# Designing a minibinder for an Hpt domain-containing protein

The target was an Hpt domain-containing protein from *Rhodopseudomonas faecalis*, possibly a single domain of it.

Target sequence: MNESSPRPSTLKSLFTRFLQNTADDDPSVSAAPSVTPPPAVSAAQSTTLAVPRATYDAMADEIGAEAVEEIAKVFVRDTETRLKMFESTALDSARDTIQREAHSLKSAAGTFGLFELADAARELENNAHELDATGYRTLTGRLRSLFDQARTVGAGTDQLILLTTG

Starting binder sequence: SRRRRRRFLGNRYGLFYDRYRRNRSTARELLALAEAAGDPDLADFARRLRAMIERYERIIDFLERARRR

The two are predicted to dock like this:
């Protein structure tokens, strides 16, 4: 009974499907050397994340530029989801959840060097059980403003790298 | 009904972390099968899987260190 090993053609099919499902993860699949399009004609808006150059360089040295770009896409999506949750949630019914999500946002923003955003998230984390509704809305608005600011910075400085986040 | 939310709550990039761990596990299984087959036609696939596994391990380790803060 030696039928536990699939045939090579079946393995190639599995590999191909796996590779298609993980296209952003495999450098060989995304190995087209000219991935940077010419200047975007007018679509350069909130599809980027501005990250300090020193932070980007340290991350890229450790895990590679392509992985940094992948985790930046997840960071942006997760942060948008968190901000929407904060904006739609009645504070008194969810203070523990808000505290945990603010902690996660603080940590993630800090990893990308977005220190103003991380500091505002720390303030929410530290005060989740003491804020009133007005303070909560003010702080949530500040989180949104800081996040959107990091998404809309133009190509303007040598201190910031713009990551494509979709 | 699964308890996978614990991993998300314990990580900076929970959904992403779980995706890399799952993909690492799948890549390891595929690599083991490709190596057991011993077919030269699978050598390139095995090489790509090893590279992906190394990349996943670096990313997972990075995310785990970031989580400890």
């Amino acid at each position: 009974m030696n039928e536990s090993s699939p045939r090579p053609s079946t393995l190639k099919s599995l590999f191909t499907r796996f590779l298609q499902n993980t296209a952003d993860d495999d450098p060989s699949v995304s190995a087209a050397p000219s991935v940077t399009p010419p200047p975007a004609v007018s679509a350069a808006q909130s599809t980027t994340l501005a990250v300090p150059r020193a932070t980007y360089d340290a991350m890229a040295d450790e895990i590679g530029a392509e992985a940094v770009e992948e985790i930046a896409k997840v960071f942006v999506r997760d942060t948008e989801t968190r901000l929407k949750m904060f904006e739609s949630t009645a504070l008194d019914s969810a203070r523990d959840t808000i505290q945990r999500e603010a902690h996660s946002l603080k940590s993630a923003a800090g990893t990308f060097g977005l220190f103003e955003l991380a500091d505002a998230a720390r303030e929410l984390e530290n005060n989740a059980h003491e804020l009133d509704a007005t303070g909560y809305r003010t702080l949530t608005g500040r989180l949104r403003s800081l996040f959107d600011q990091a998404r809309t910075v133009g190509a303007g400085t040598d201190q910031l790298i713009l990551l494509t986040t979709g | 009904s699964r308890r996978r939310r614990r991993r998300f709550l314990g990580n900076r990039y929970g959904l992403f972390y779980d995706r890399y761990r799952r993909n690492r596990s799948t890549a390891r299984e595929l690599l083991a099968l490709a190596e057991a087959a011993g077919d030269p036609d699978l050598a390139d696939f095995a090489r790509r899987l090893r590279a992906m596994i190394e990349r996943y391990e670096r990313i997972i380790d990075f995310l785990e260190r970031a989580r400890r803060r």

All structures and effects on binding described here were computed, not measured.

## The surface around target Ile63 and Val74

The first mutant, F16S/I59A, was expected to hurt binding, and the starting design remained the incumbent. In the binder's first helix, Phe16 had covered target Glu70, Ile71 and Val74; in the second, Ile59 had met target Ile63 and Ala67. Both substitutions removed nonpolar surface, which may explain why the mutant could not be docked reliably.

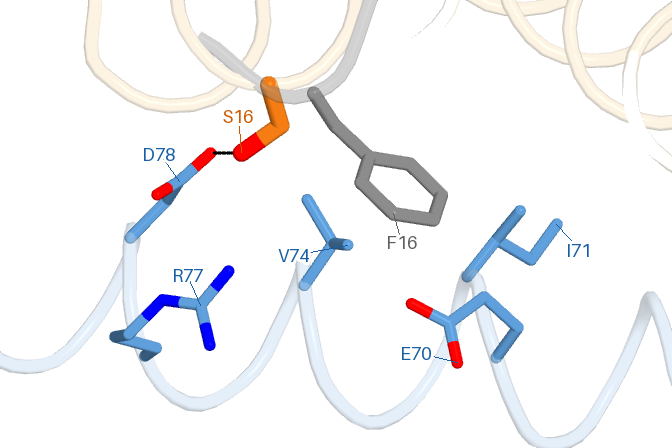
F16S near target Glu70, Ile71 and Val74, with the old side chain gray, the new one orange and target residues blue. Here and below, any dashes link polar atoms that lie close in one sampled model; the text counts only contacts that most of the models share.

F62R, in the second helix, was expected to help and became the incumbent. The phenylalanine had rested against target Met59, Glu62 and Ile63. Arginine kept the Ile63 contact, reached Ala67 and hydrogen-bonded to the Ile63 backbone, something a phenyl ring cannot do. Binder Phe16 also gained contact with target Ala108 and Thr111.

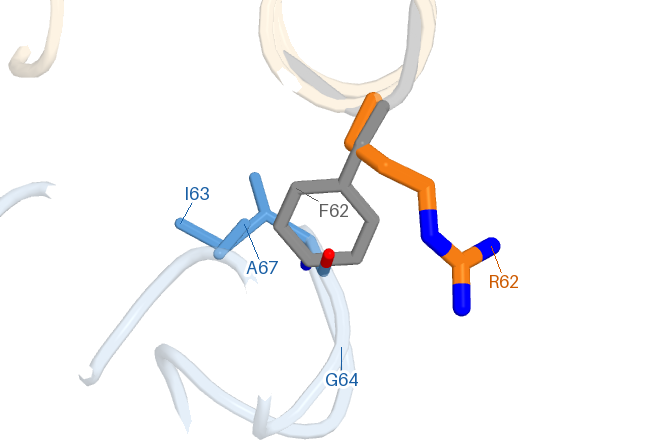
F62R near target Ile63, Gly64 and Ala67, with the old binder superimposed on the new pose.

L15Q/Y20H, in the first helix, was also expected to help and was carried forward. Leucine had simply leaned on target Ser104, whereas glutamine hydrogen-bonded to its backbone and to target Arg82. Histidine gave up the tyrosine's hydrogen bond to the target Glu70 backbone and only grazed Glu70, Ile71 and Val74. The amide's new bonds offered a plausible explanation, although neither substitution was tested alone.

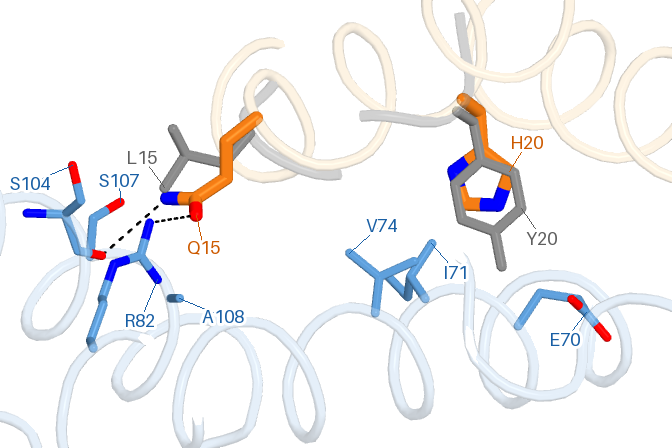
L15Q/Y20H with target Glu70, Val74, Arg82 and Ser104.

## The aromatic patch and the acidic edge

T26I was expected to hurt badly and was discarded. Binder Thr26, in the first helix, had lain against target Phe18, and with isoleucine no dependable complex emerged. A greasier residue might seem suited to an aromatic neighbor, and the contacts did not explain the loss.

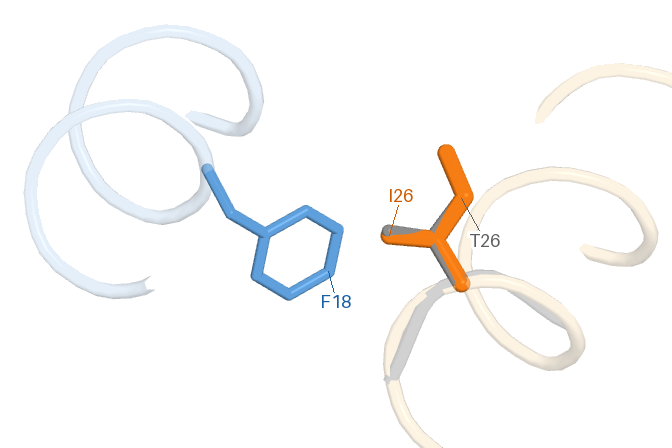
T26I beside target Phe18, with the mutant superimposed on the earlier pose.

A large penalty was also expected for R55H/I59Y, which left the incumbent in place. In the second helix, Arg55 had formed a salt bridge with target Glu70; histidine, shorter and mostly neutral, lay against target Asp25 and Pro27 instead. Ile59 had spanned target Glu66, Ala67 and Glu70, but tyrosine kept only Glu70. Binder Arg58 also lost its bridge to target Glu66, suggesting a poorer fit along this acidic edge.

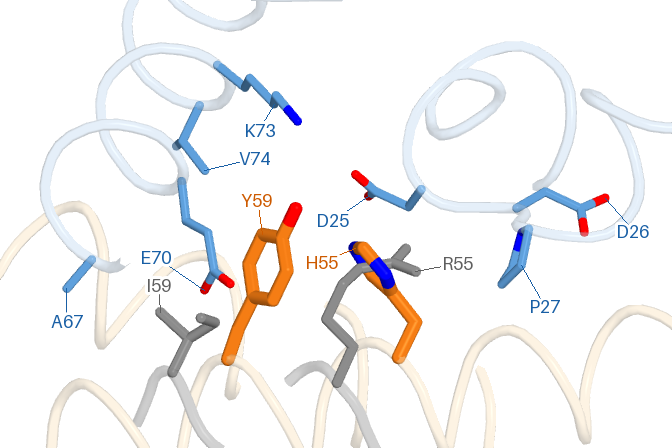
R55H/I59Y among target Asp25, Pro27, Ala67 and Glu70.

R19A/F45D was expected to help and became the incumbent. In the first helix, alanine retained the arginine's contact with target Val74 but gave up its salt bridge to Asp78. In the second, aspartate stayed against target Phe15, as the phenylalanine had, and added a salt bridge to Lys12. Binder Arg12 also paired with target Glu62. The new charge pairs may have outweighed the lost one, but the credit could not be divided.

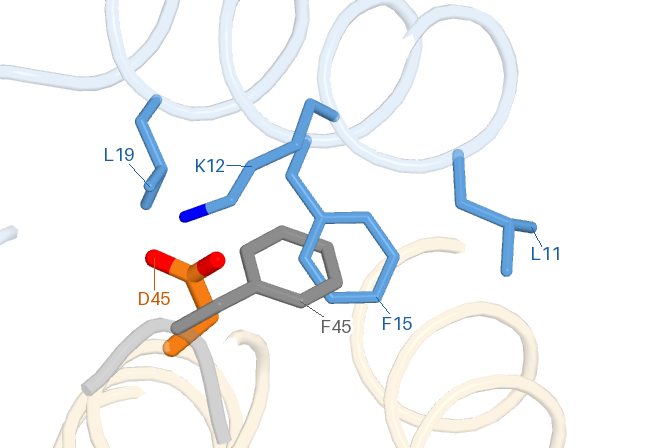
F45D near target Leu11, Lys12, Phe15 and Leu19.

Y56Q/I59R, in the second helix, was expected to hurt greatly and was rejected. Tyr56 had touched and hydrogen-bonded to target Asp25, while Ile59 had sat against target Glu66, Ala67 and Glu70. The mutant had no trustworthy placement. Despite the nearby acids, position 59 may have needed a compact nonpolar group, though losing the tyrosine could also have been responsible.

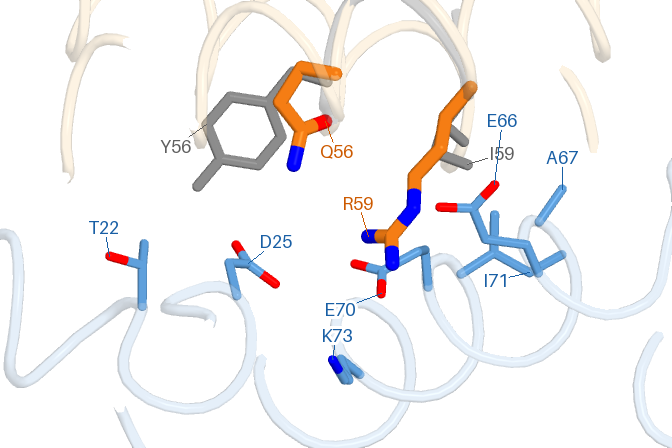
I59R/Y56Q near target Asp25, Glu66, Ala67 and Glu70, with the mutant superimposed on the earlier pose.

R58F/L63E, in the same helix, was likewise expected to do serious harm and was dropped. It removed the salt bridge from binder Arg58 to target Glu66 and put a carboxylate where leucine had met target Ile63 and Ile71. Either change could explain why the binding mode became uncertain.

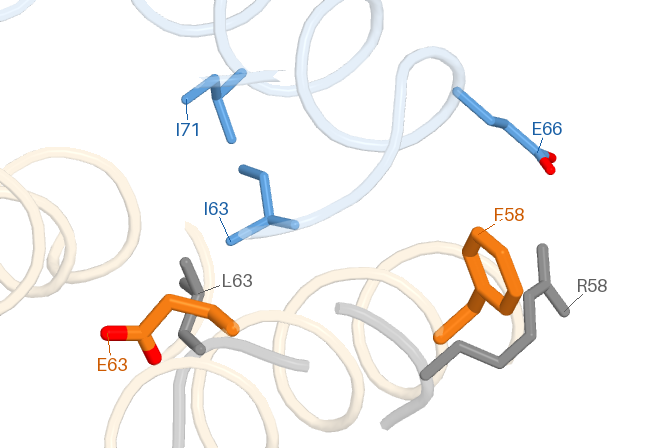
L63E/R58F with target Ile63, Glu66 and Ile71.

## The margins and the Phe15–Phe18 core

R12S/A66M was expected to make little difference, so the incumbent stood. In the first helix, serine kept the arginine's main-chain hydrogen bond and contact with target Thr111, but lost its side-chain bonds to target Glu62 and the Thr111 backbone. Near the end of the second helix, methionine settled against target Glu62 and Ile63, which alanine had only brushed. Loss and gain may have cancelled.

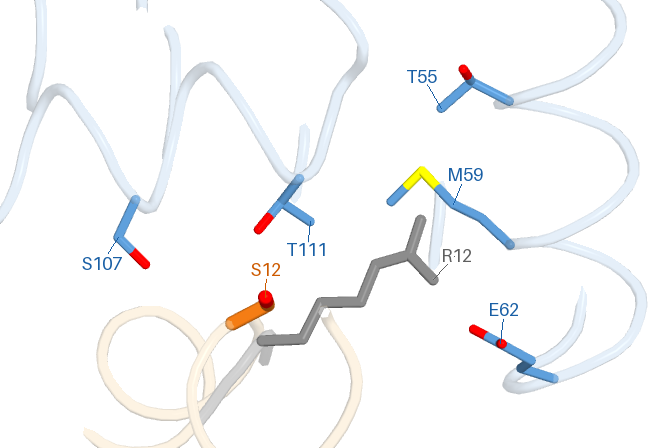
R12S near target Met59, Glu62 and Thr111.

L30N/A66E was expected to hurt severely and was set aside. Binder Leu30, in the first helix, had nestled against target Phe15 and Phe18, a poor setting for a small polar amide. Glutamate at 66 would also have brought a like charge toward target Glu62. No credible complex was obtained.

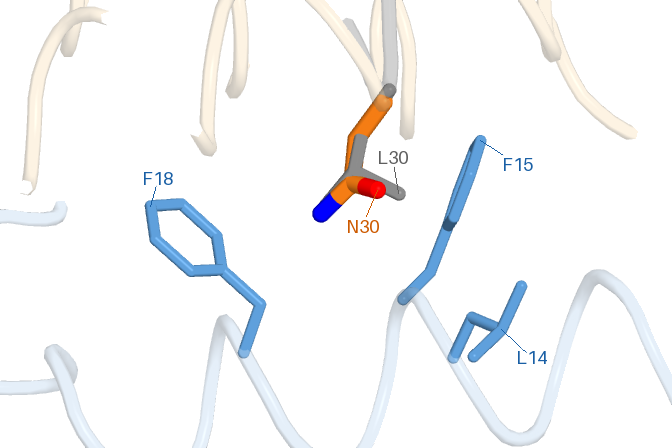
L30N near target Leu14, Phe15 and Phe18, with the mutant superimposed on the earlier pose.

For L30R/R48Q, too, the expected harm was large, and the incumbent stayed. Arginine replaced the leucine facing target Phe15 and Phe18, while glutamine replaced a second-helix arginine that had salt-bridged to target Asp26 and hydrogen-bonded to Ser28. Docking was again unreliable. Both polar replacements of binder Leu30 suggested a need for hydrophobicity, although each came with another substitution.

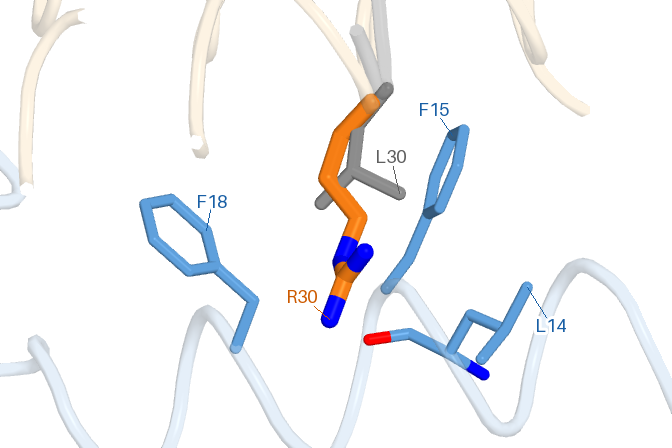
L30R near target Leu14, Phe15 and Phe18, with the mutant superimposed on the earlier pose.

A19L/R48L was expected to hurt considerably and was not kept. Leucine at binder position 19 touched target Val74, just as alanine had. Leucine at 48 exchanged the bonds to target Asp26 and Ser28 for nonpolar contact with target Leu19 and Val29, and binder Met52 lost touch with target Asp25 and Asp26. As with the glutamine mutant, removing a positive charge near these acids may have been costly.

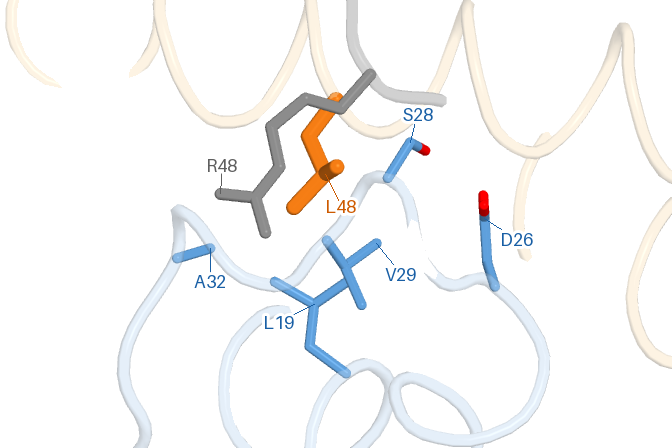
R48L among target Leu19, Asp26, Ser28 and Val29.

D41E was expected to be neutral and was not adopted. Either acid at this second-helix position only skimmed target Lys12, so the extra methylene apparently bought nothing.

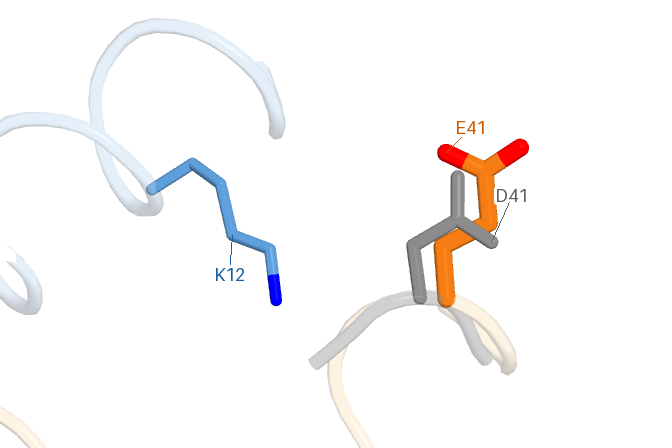
D41E beside target Lys12.

H20W/A27Y, in the first helix, was expected to hurt markedly and was discarded. His20 had lain against target Glu70 and Ile71, and Ala27 against target Phe18. The mutant could not be placed with any certainty, perhaps because one or both large rings crowded the interface.

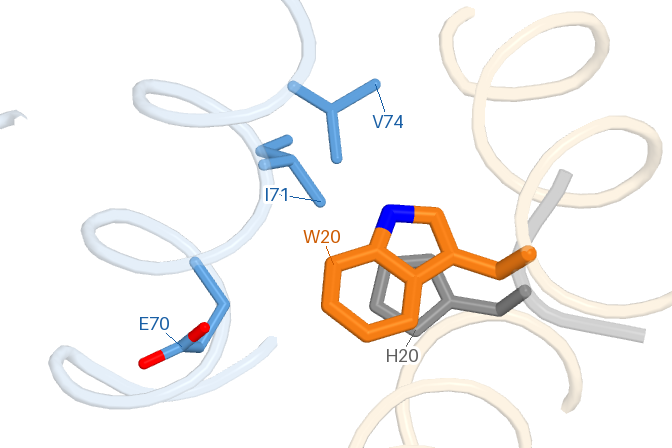
H20W near target Glu70, Ile71 and Val74.

L49Q alone was expected to hurt greatly, and the incumbent was retained. This second-helix leucine had contacted target Phe15 and Phe18; glutamine left both and met target Leu19. The whole binder shifted, and its Gln15 lost the hydrogen bond to target Arg82. Leu49 thus appeared to be a hydrophobic anchor that also held distant contacts in register.

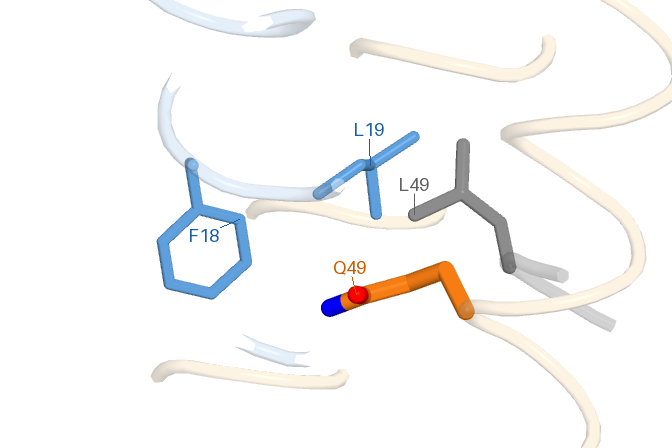
L49Q near target Phe18 and Leu19, with the old binder superimposed on the new pose.

## Side-chain shape along both helices

A34G/I59V was expected to help and became the incumbent. Glycine, in the first helix, loosened the alanine's contact with target Phe15. Valine kept the isoleucine's contacts with target Ala67 and Glu70 but released Glu66. Binder Asp45 and Arg48 gained contact with target Leu19, although Arg48 lost its bond to target Ser28. The trimming may have let the helices settle differently, but neither substitution was isolated.

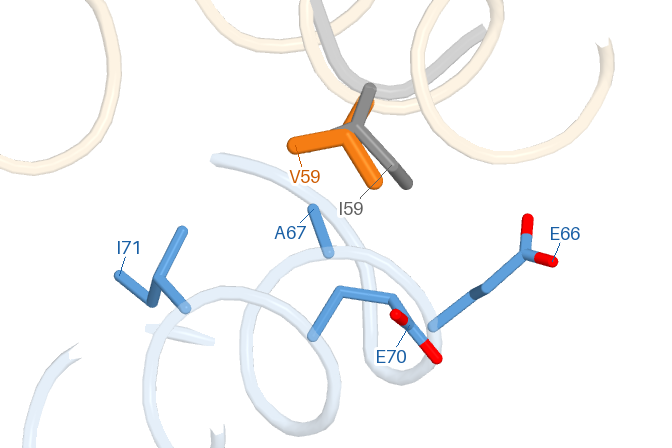
I59V near target Glu66, Ala67, Glu70 and Ile71.

Y56F/L63I, in the second helix, was expected to hurt badly and was rejected. Tyr56 had by then only grazed target Phe18 and Thr22, while Leu63 had touched target Ile63. These modest contacts did not explain why removing a hydroxyl and moving a branch point left no reliable complex.

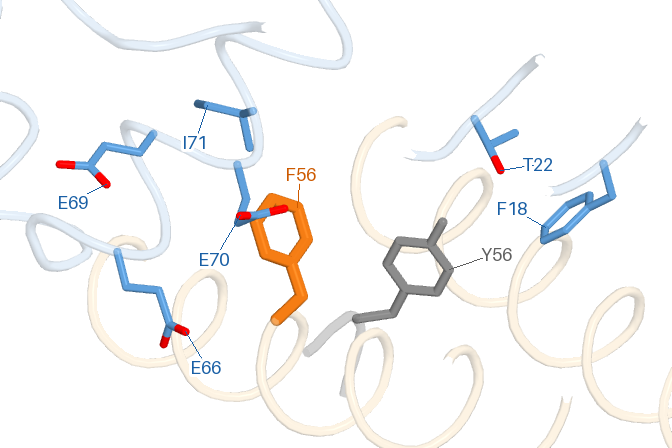
Y56F near target Phe18, Thr22 and Glu70, with the mutant superimposed on the earlier pose.

A27G was expected to neither help nor hurt, leaving the incumbent unchanged. Removing the methyl group weakened contact with target Phe18, while binder Tyr56 gained contact with that ring. Together with the earlier tyrosine mutant, this suggested that position 27 mainly needed to stay small.

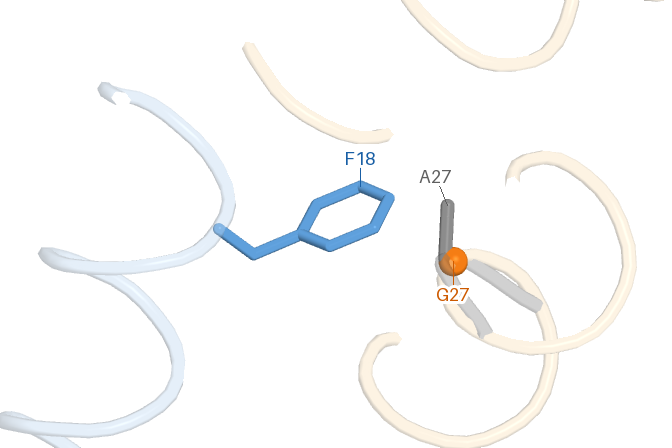
A27G beside target Phe18.

F16W/L31H, in the first helix, was expected to hurt severely and was dropped. Phe16 had occupied a pocket lined by target Ile71, Val74, Phe75, Ala108, Thr111 and Phe112, whereas Leu31 had hardly reached target Phe15. No convincing complex remained. Tryptophan may have overfilled a pocket that serine underfilled, though neither was tried alone.

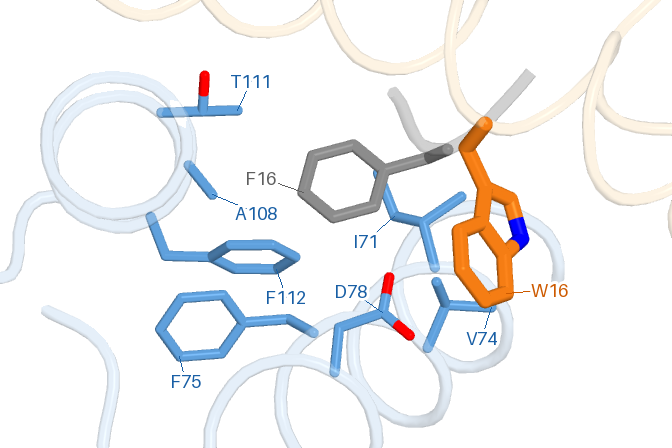
F16W among target Ile71, Phe75, Ala108 and Phe112, with the mutant superimposed on the earlier pose.

## What the target wanted from a binder

The best design carried L15Q/R19A/Y20H/A34G/F45D/I59V/F62R. It was predicted to bind far better than the starting design, with a confidently modelled interface.

Final binder sequence: SRRRRRRFLGNRYGQFYDAHRRNRSTARELLALGEAAGDPDLADDARRLRAMIERYERVIDRLERARRR

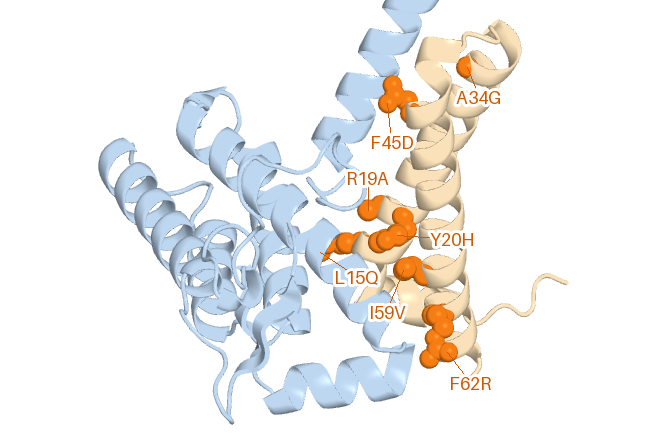
The final complex, with the target pale blue, the binder pale orange and side chains that differ from the start shown as orange spheres.

The predictions favored two hydrophobic anchors. Binder Phe16 filled the pocket around target Ile71, Phe75 and Phe112, with Tyr13 alongside. Binder Leu30 and Leu49, supported by Leu42 and Met52, covered the patch around target Phe15, Phe18 and Leu19.

Around these anchors, the models favored polar side chains with specific partners: binder Gln15 for target Arg82 and the Ser104 backbone, Arg62 for the target Ile63 backbone, and Arg55 and Arg58 for target Glu70 and Glu66. Small residues suited binder positions 19, 27 and 34, and a compact branched one suited 59.

The predictions argued against polar groups at binder positions 30 and 49, resizing Phe16, bulky residues at 20, 27 or 59, and removing Arg48, Arg55 or Arg58, though most of this evidence came from paired substitutions. They also favored leaving binder Thr26, Tyr56 and Leu63 alone, since even mutants with conservative changes there were expected to hurt greatly.